An aspartate sits among the largely hydrophobic strands of this site on a bacterial hydroxylase, beside the third binding loop (CDR3) of a nanobody. All structures and binding effects here are computed, not observed.

Target: MFFAAALPRTLSTPLFNRYQNNETYGFHVDGAVRSHPQNGWMRTDLSATLFLSDPESYDGGELVVNDTFGQHRVKLPAGDLVLYPSSSLHCVTPVTRGVRVASFMWIQSMIRDDKKRAMLFELDNNIQSLKSRYGESEEILSLLNLYHNLLREWSEI

Starting nanobody: QVQLQESGGGLVQPGGSLRLSCAASGFIFSISLDSWVRQAPGEGREWVSAIFFDDALRYYADSVKGRFTIARDNVKNTLYLLMDSLKSDDTAVYYCARSGLRIFNKDKPRIWGQGTQVTVSS

Folding the sequences together gives this model.
Amino acid sequence: MFFAAALPRTLSTPLFNRYQNNETYGFHVDGAVRSHPQNGWMRTDLSATLFLSDPESYDGGELVVNDTFGQHRVKLPAGDLVLYPSSSLHCVTPVTRGVRVASFMWIQSMIRDDKKRAMLFELDNNIQSLKSRYGESEEILSLLNLYHNLLREWSEI
Amino acid sequence: QVQLQESGGGLVQPGGSLRLSCAASGFIFSISLDSWVRQAPGEGREWVSAIFFDDALRYYADSVKGRFTIARDNVKNTLYLLMDSLKSDDTAVYYCARSGLRIFNKDKPRIWGQGTQVTVSS
């Protein structure tokens, strides 16, 4: 699922942060590019956050990600990940009790365009679901061929 | 569905070694957090070791640093825990786990194996 969603080409070195005592990070977008030790520069197409504190051990500290139709509030169990577009406005709400520890990284995808990447993810999910329910078929092979030809057309590696 | 199955546990003398394996069915995620968690009788669960972010980071609990090594073989779809210099305090059921994941509006829950018993006694 993660590989199908992200189509990763390059991963940044993971960073850690710690919020407590009403610490917060206001709404922002991440920088569009970053330096990378091996590749010089990388695009920041996607962000991944690994939650390292139990949600019951702190108050606030929600990751809030805006999209066109609203906000997604994310506060996952320790050991769980969220993946979201780095182009999205996001914040971390104030941590009013306890300590929020998380790790985060950026991902340069093979597919630069968020919409194209989402279309490929949806197509792959449906192909896998159909295979699971009905087995192999001529129609499923045709859809898989379509998926790979779109991937070839749209990939930047 | 991804399923996790541990193997390689058993009875071993203090100072001995074991290699635990965790076979995963389904697609392997190199960025996911894969971990070993143990539970001794009457105790809570303890995170022993973890590997995540395309193997860039490895975590070890202080109680096992220098004695345990986590490894992942993405070709065989298998997570390993190499345990050396075992002590009686290492006696527990060892579970492998894969992190839960939020992708866009989709959630995948954390997945646990069924556990393998490790017993260290003379």
């Amino acid at each position: 699922m993660f590989f199908a969603a992200a189509l990763p080409r390059t991963l940044s070195t993971p960073l850690f942060n710690r919020y407590q005592n009403n610490e917060t990070y206001g709404f922002h977008v991440d920088g569009a590019v970053r330096s990378h030790p091996q590749n010089g520069w990388m695009r920041t197409d996607l962000s991944a956050t690994l939650f390292l504190s139990d949600p019951e051990s702190y108050d606030g500290g929600e990751l809030v990600v805006n999209d066109t139709f609203g906000q997604h509030r994310v506060k996952l169990p320790a050991g769980d990940l969220v993946l979201y577009p780095s182009s999205s406005l996001h914040c971390v709400t104030p941590v009013t009790r306890g300590v929020r520890v998380a790790s985060f990284m950026w991902i340069q995808s093979m597919i630069r365009d968020d919409k194209k990447r989402a279309m490929l993810f949806e197509l792959d999910n449906n192909i896998q679901s159909l295979k699971s329910r009905y087995g192999e078929s001529e129609e499923i092979l045709s859809l898989l061929n379509l998926y790979h030809n779109l991937l070839r057309e749209w990939s930047e590696i | 569905q991804v399923q996790l199955q541990e193997s390689g546990g058993g009875l071993v003398q203090p100072g001995g070694s074991l290699r635990l394996s965790c076979a995963a069915s389904g697609f392997i995620f190199s960025i996911s957090l894969d971990s070993w968690v143990r539970q001794a009788p009457g105790e809570g669960r303890e995170w022993v070791s973890a590997i995540f972010f395309d193997d860039a980071l490895r975590y070890y609990a202080d109680s096992v640093k220098g004695r345990f090594t986590i490894a992942r073989d993405n070709v065989k779809n298998t997570l390993y825990l190499l345990m050396d210099s075992l002590k009686s305090d290492d006696t527990a059921v060892y579970y492998c786990a894969r992190s839960g994941l939020r992708i866009f509006n989709k959630d995948k829950p954390r997945i646990w194996g069924q556990g393998t018993q490790v017993t260290v006694s003379s």

Numbering is sequential along each chain, not by antibody convention. Mutated residues belong to the binder, and the partners they touch to the target.

## Mutant 1

Problem: Binder G100 makes backbone hydrogen bonds to target D80 and L81, K108 touches M1, and R110 bonds to A78 and salt-bridges D80. Is complex formation favoured by G100N/K108T/R110K?

Solution: Disfavoured, in the prediction. No reliable pose emerges, so contacts cannot explain why.

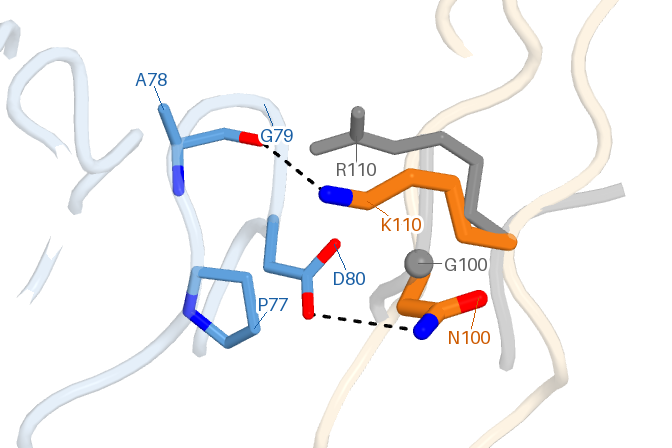
R110K and G100N near target A78 and D80, with old side chains gray, new ones orange and target residues blue. Only one of the repeated predictions is pictured each time, with dashes for its possible hydrogen bonds; only those that persist from model to model count as bonds in the text.

## Mutant 2

Problem: Binder F29 has no steady contact, and S99 grazes target G79 and D80. Which binds more strongly, F29L/S99H or the starting design?

Solution: The start is predicted to. The mutant cannot be placed confidently, leaving the cause open.

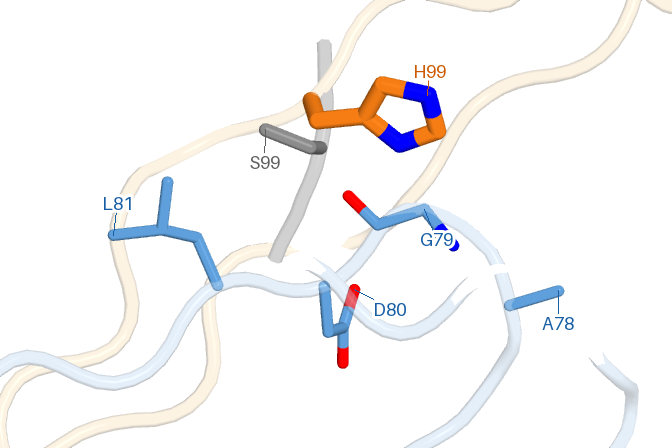
S99H near target G79 and D80.

## Mutant 3

Problem: Binder I31 grazes target F2, L57 touches P14 and F16, I103 meets F121, and K108 meets M1. Does I31D/L57I/I103Y/K108T improve affinity?

Solution: Yes, predicted affinity improves, making this the current lead. Y103 reaches target A5 and L83 as well as F121, D31 grazes F2 and F3, I57 keeps P14, and T108 keeps M1. Binder Y59 gains F16 and L52. Broader aromatic packing may contribute, though no mutation is isolated.

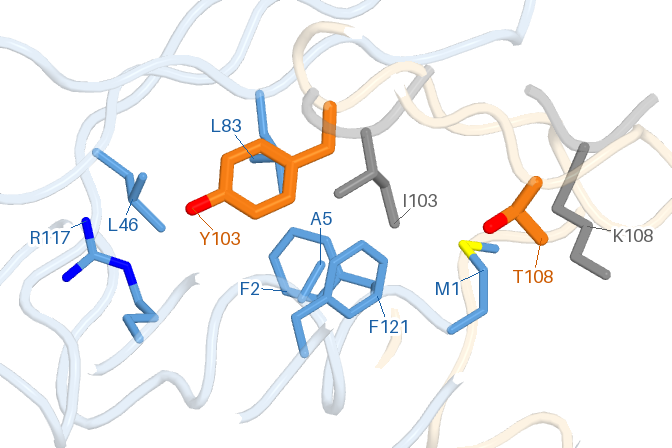
I103Y and K108T near target M1, A5, L83 and F121.

## Mutant 4

Problem: Binder D34 and D55 lack steady contacts, while G100 bonds to target D80 and L81. Does D34M/D55S/G100N help or hurt?

Solution: It helps predicted binding greatly and becomes the current lead. N100 keeps the backbone bonds and rests against D80, while M34 and S55 still lack steady partners. Binder D31 gains bonds to the M1 and F3 backbone. Added packing or reduced negative charge could be responsible.

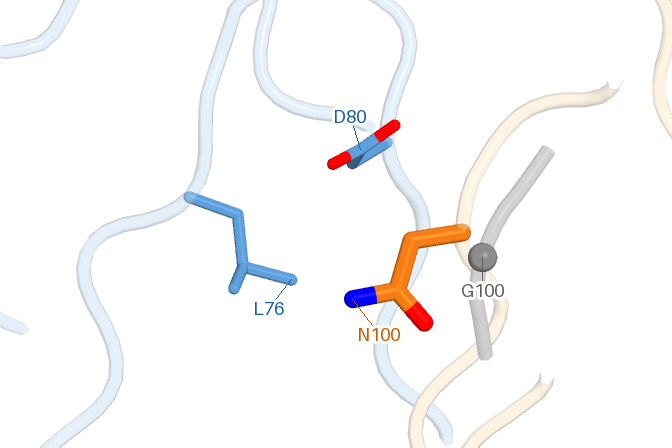
G100N near target L76 and D80.

## Mutant 5

Problem: Binder Y59 touches target F16, L50 and L52 and hydrogen-bonds to S103. S99 bonds to G79, N100 to D80 and L81, and R102 to L81 and L83. What happens to binding with Y59T/S99A/N100T/R102N?

Solution: Predicted binding falls sharply. T100 and N102 preserve the backbone bonds, but A99 loses its G79 bond and T59 touches only L52. Losing the tyrosine ring is a plausible cost.

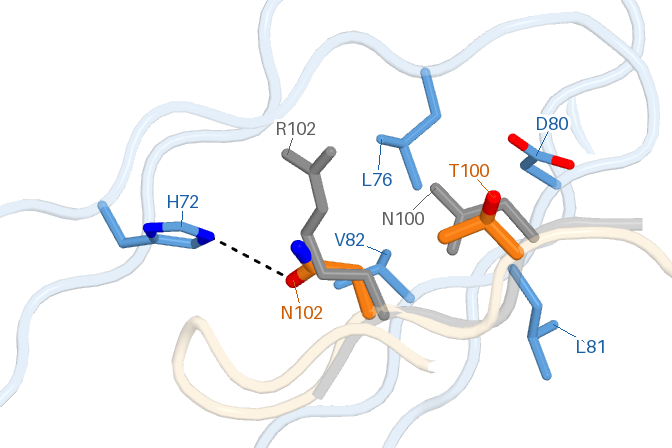
R102N and N100T near target D80, L81 and V82.

## Mutant 6

Problem: Binder L33 touches target L81, Y59 covers the patch around L50, and F104 meets D67, H72 and P85. Does L33V/Y59T/F104T favour complex formation?

Solution: It is strongly disfavoured in the model. T59 keeps only F16, while V33 and T104 merely brush the target. The smaller side chains probably leave the interface underfilled.

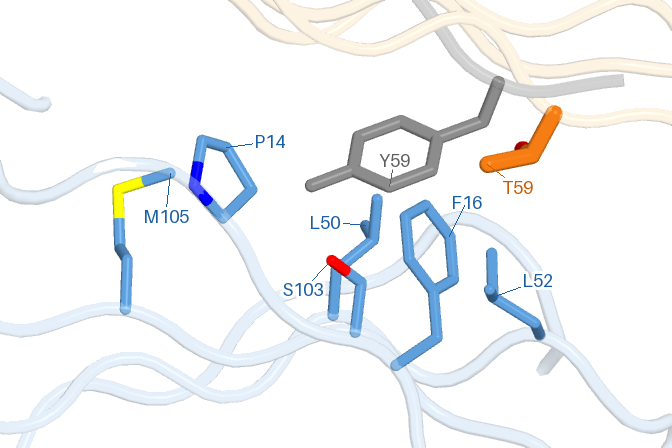
Y59T near target F16, L50, L52 and S103.

## Mutant 7

Problem: Binder Y59 spans target F16, L50, L52 and S103, and L101 touches M1, F2, L81 and L83. How does Y59S/L101Y rank against the current lead?

Solution: The lead is predicted to bind far more strongly. S59 retains only L52, and Y101 only F2 and L81, suggesting poorer hydrophobic fit at both positions.

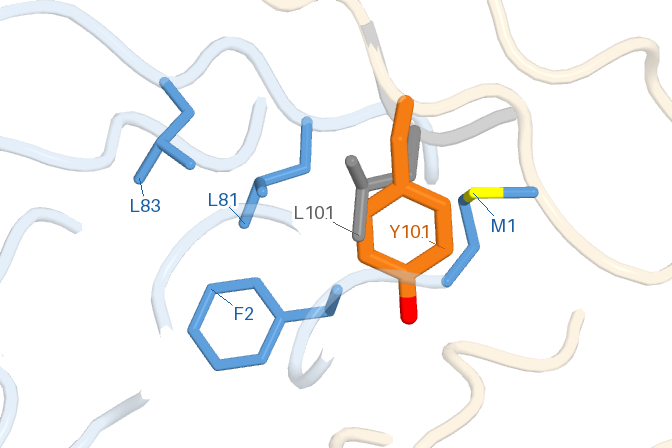
L101Y near target M1, F2, L81 and L83.

## Mutant 8

Problem: Binder S30 grazes target F3, and S99 hydrogen-bonds to the G79 backbone. Does S30F/S99Y improve affinity?

Solution: No, computed affinity drops steeply. F30 finds no steady partner, and Y99 lies against L50 and G79 without the bond. Ring packing may be a poor substitute for that polar contact.

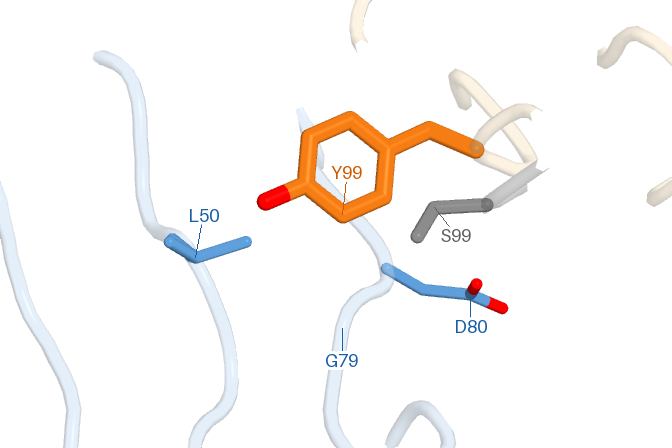
S99Y near target L50, G79 and D80.

## Mutant 9

Problem: Binder S35 brushes target G79, and N100 bonds to D80 and L81. Does S35D/N100R help or hurt?

Solution: It hurts predicted binding badly. Arginine near D80 might seem attractive, but there is no dependable pose to interpret.

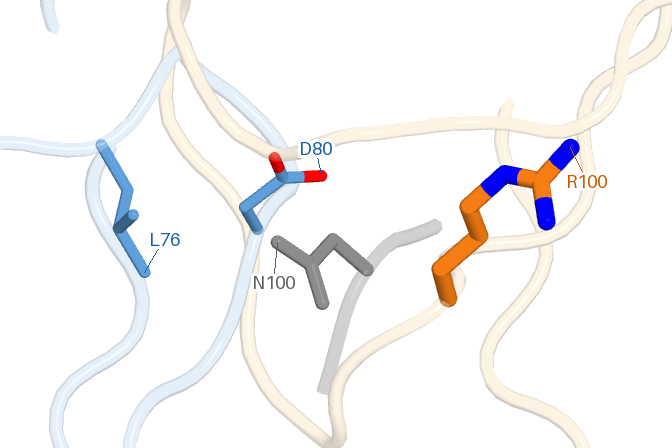
N100R overlaid on the earlier design's pose, near target L76 and D80.

## Mutant 10

Problem: Binder L33 touches target L81, F52 touches L81 and M105, and R102 meets L76 while pairing its backbone with L81 and L83. What does L33Y/F52P/R102D do to binding?

Solution: Predicted binding stays about level, so the lead is unchanged. Y33 adds L50, perhaps offsetting the contacts P52 loses. D102 touches V82 and keeps the backbone pairing, which seems to need no particular side chain.

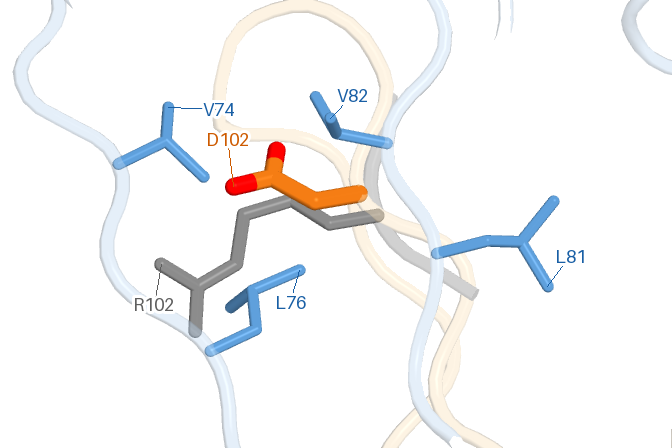
R102D near target L76, L81 and V82.

## Mutant 11

Problem: Binder D31 bonds to the backbone of target M1, F2 and F3, L101 touches M1, F2, L81 and L83, and R102 pairs with L81 and L83. Is complex formation favoured by D31Y/L101Y/R102S?

Solution: Strongly disfavoured, as modelled. S102 preserves the pairing, but Y31 merely touches F3, and Y101 loses M1 and L83. A looser hold on the target's N-terminus is a likely cause.

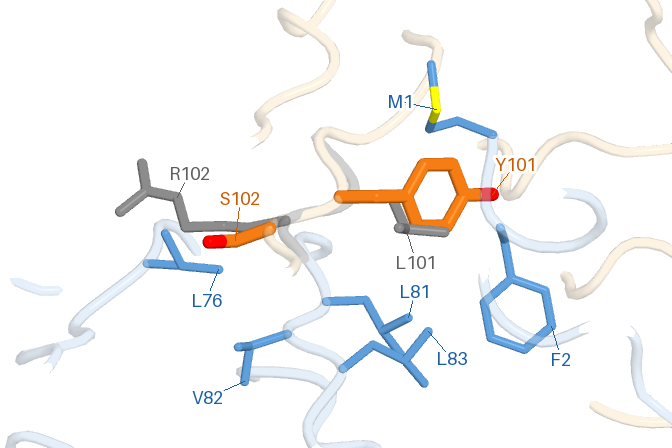
R102S and L101Y near target F2, L81, V82 and L83.

## Mutant 12

Problem: Binder S99 bonds to target G79, N100 bonds to D80 and L81, and T108 touches M1. Which binds more strongly, S99F/N100K/T108M or the current lead?

Solution: The lead, by a wide predicted margin. F99 contacts L50, L52 and G79, K100 pairs with G79 and L81, and M108 keeps M1. Binder Y59 loses its bond to target S103, so the new ring may crowd that patch.

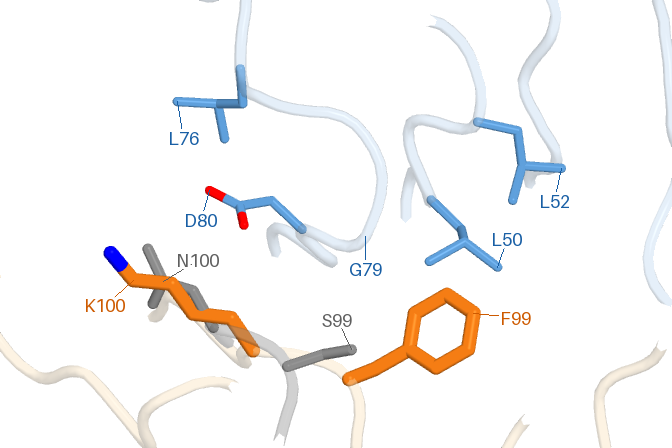
N100K and S99F near target L50, L52, G79 and D80.

## Mutant 13

Problem: Binder D31 bonds to the target's N-terminal backbone, S35 grazes G79, and N100 rests on D80. Does D31Y/S35G/N100I improve affinity?

Solution: No, predicted affinity is far lower. Y31 only touches F3, G35 has no steady contact, and I100 keeps its backbone bonds but stops packing against D80. Polar side chains probably suit positions 31 and 100 better.

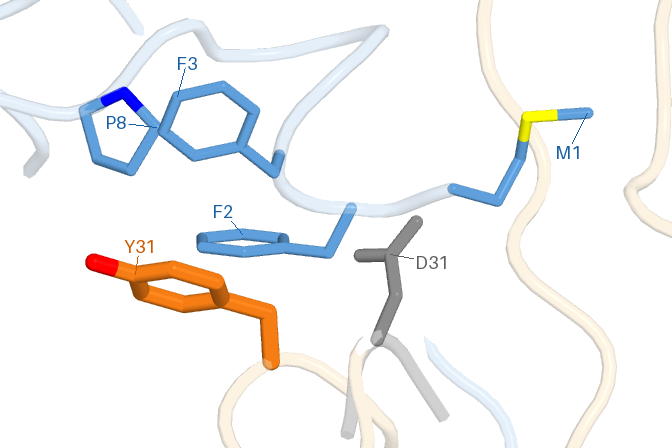
D31Y near target M1, F2 and F3.

## Mutant 14

Problem: Binder L33 touches target L81, and S35 skims G79. Does L33V/S35Y help or hurt?

Solution: It hurts modelled binding severely. Tyrosine may be too bulky at 35, but without a trustworthy pose this is conjecture.

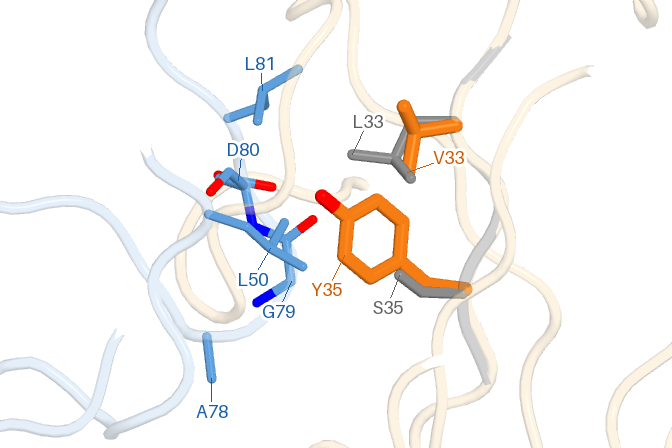
L33V and S35Y overlaid on the earlier design's pose, near target G79 and L81.

## Mutant 15

Problem: Binder S99 bonds to target G79, and L101 touches M1, F2, L81 and L83. What happens to binding with S99R/L101I?

Solution: Predicted binding increases, and this becomes the current lead. R99 salt-bridges D80, bonds to the A78 backbone and lies against G79, while I101 keeps all but F2. Arginine's reach and positive charge plausibly explain the gain, though neither mutation is tested alone.

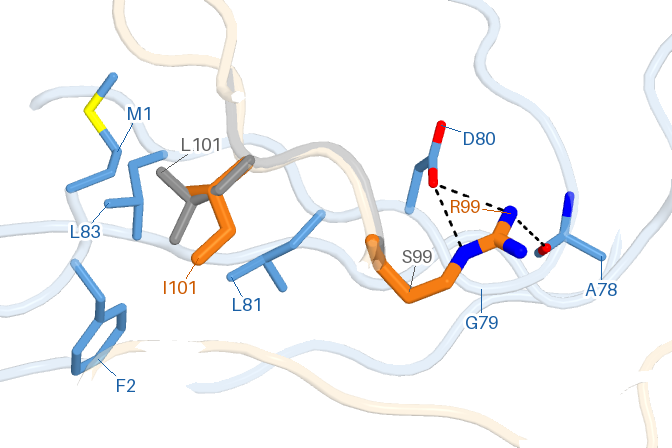
L101I and S99R near target A78, D80, L81 and L83.

## Mutant 16

Problem: Binder D31 bonds to target M1 and F3, F52 touches L81 and M105, and T108 grazes M1. Does D31Y/F52S/T108I favour complex formation?

Solution: It is predicted to be strongly disfavoured. The pose is uncertain, so losing the aspartate's bonds is only a possible explanation.

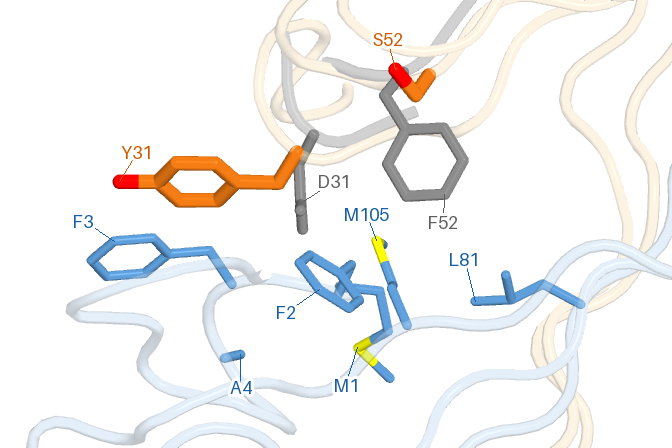
D31Y and F52S near target M1, F3, L81 and M105.

## Mutant 17

Problem: Binder Y59 touches target P14, F16 and L50 and bonds to S103, while R99 salt-bridges D80. How does Y59K/R99H rank against the current lead?

Solution: The lead is expected to bind much more strongly. K59 keeps only P14 and F16, and H99 hydrogen-bonds to G79 and D80 without a salt bridge. Both lost packing and lost charge pairing may matter.

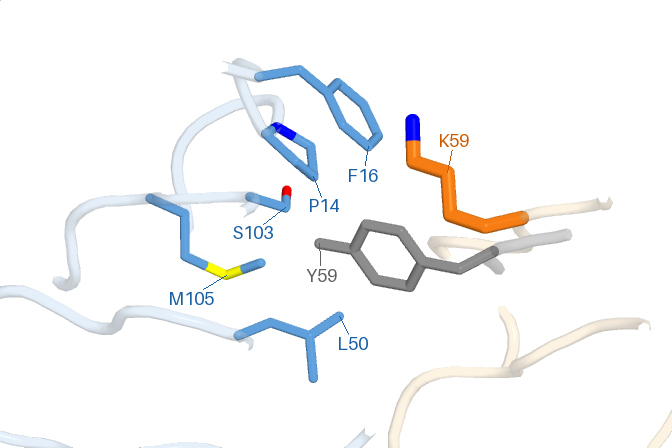
Y59K near target P14, F16, L50 and S103.

## Mutant 18

Problem: Binder K106 rests on target F121, and T108 brushes M1. Does K106D/T108A improve affinity?

Solution: No, predicted affinity drops. D106 still touches F121 and A108 lies against M1, so the contacts do not explain the decline.

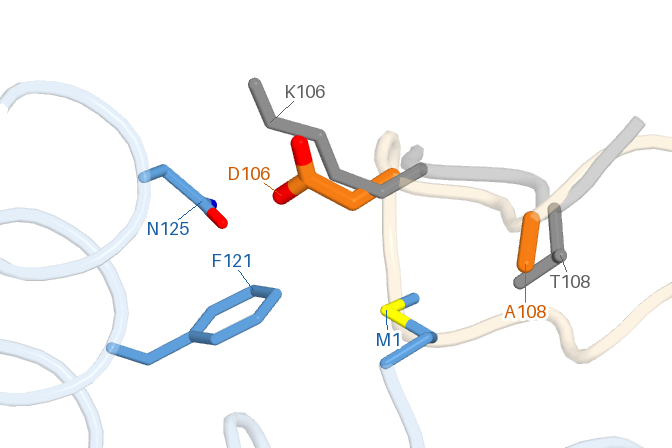
K106D and T108A near target M1, F121 and N125.

## What this target wants

The best design is mutant 15, predicted to bind far better than the start. It carries I31D/D34M/D55S/L57I/S99R/G100N/L101I/I103Y/K108T.

Final nanobody: QVQLQESGGGLVQPGGSLRLSCAASGFIFSDSLMSWVRQAPGEGREWVSAIFFDSAIRYYADSVKGRFTIARDNVKNTLYLLMDSLKSDDTAVYYCARRNIRYFNKDTPRIWGQGTQVTVSS

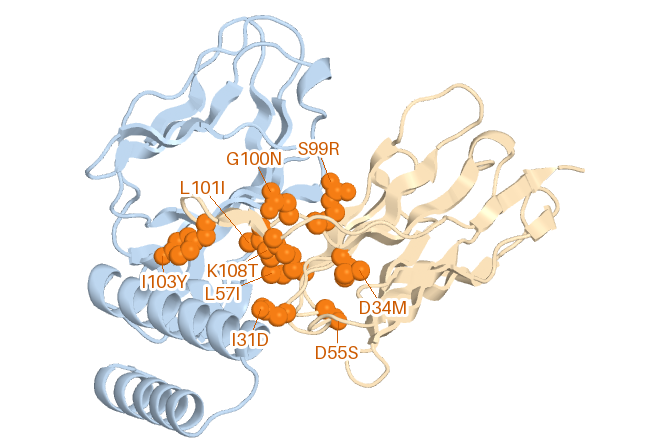
The final complex, with the target pale blue, the binder pale orange and changed side chains as orange spheres.

The predictions favour a CDR3 whose backbone at 100 and 102 pairs with target L81 and L83, with binder R99, N100 and R110 gathered around target D80. They also favour an aliphatic side chain at binder 101 against those leucines, and tyrosine at 103 reaching target A5 and F121. Outside CDR3, binder D31 holds the target's N-terminal backbone, while Y59 offers a ring to target F16 and L50 and a hydrogen bond to S103.

The models argue against small or charged replacements for binder Y59, aromatic rings at 31, 99 or 101, and changes to S35. Because mutations always come in groups, each of these preferences remains an inference.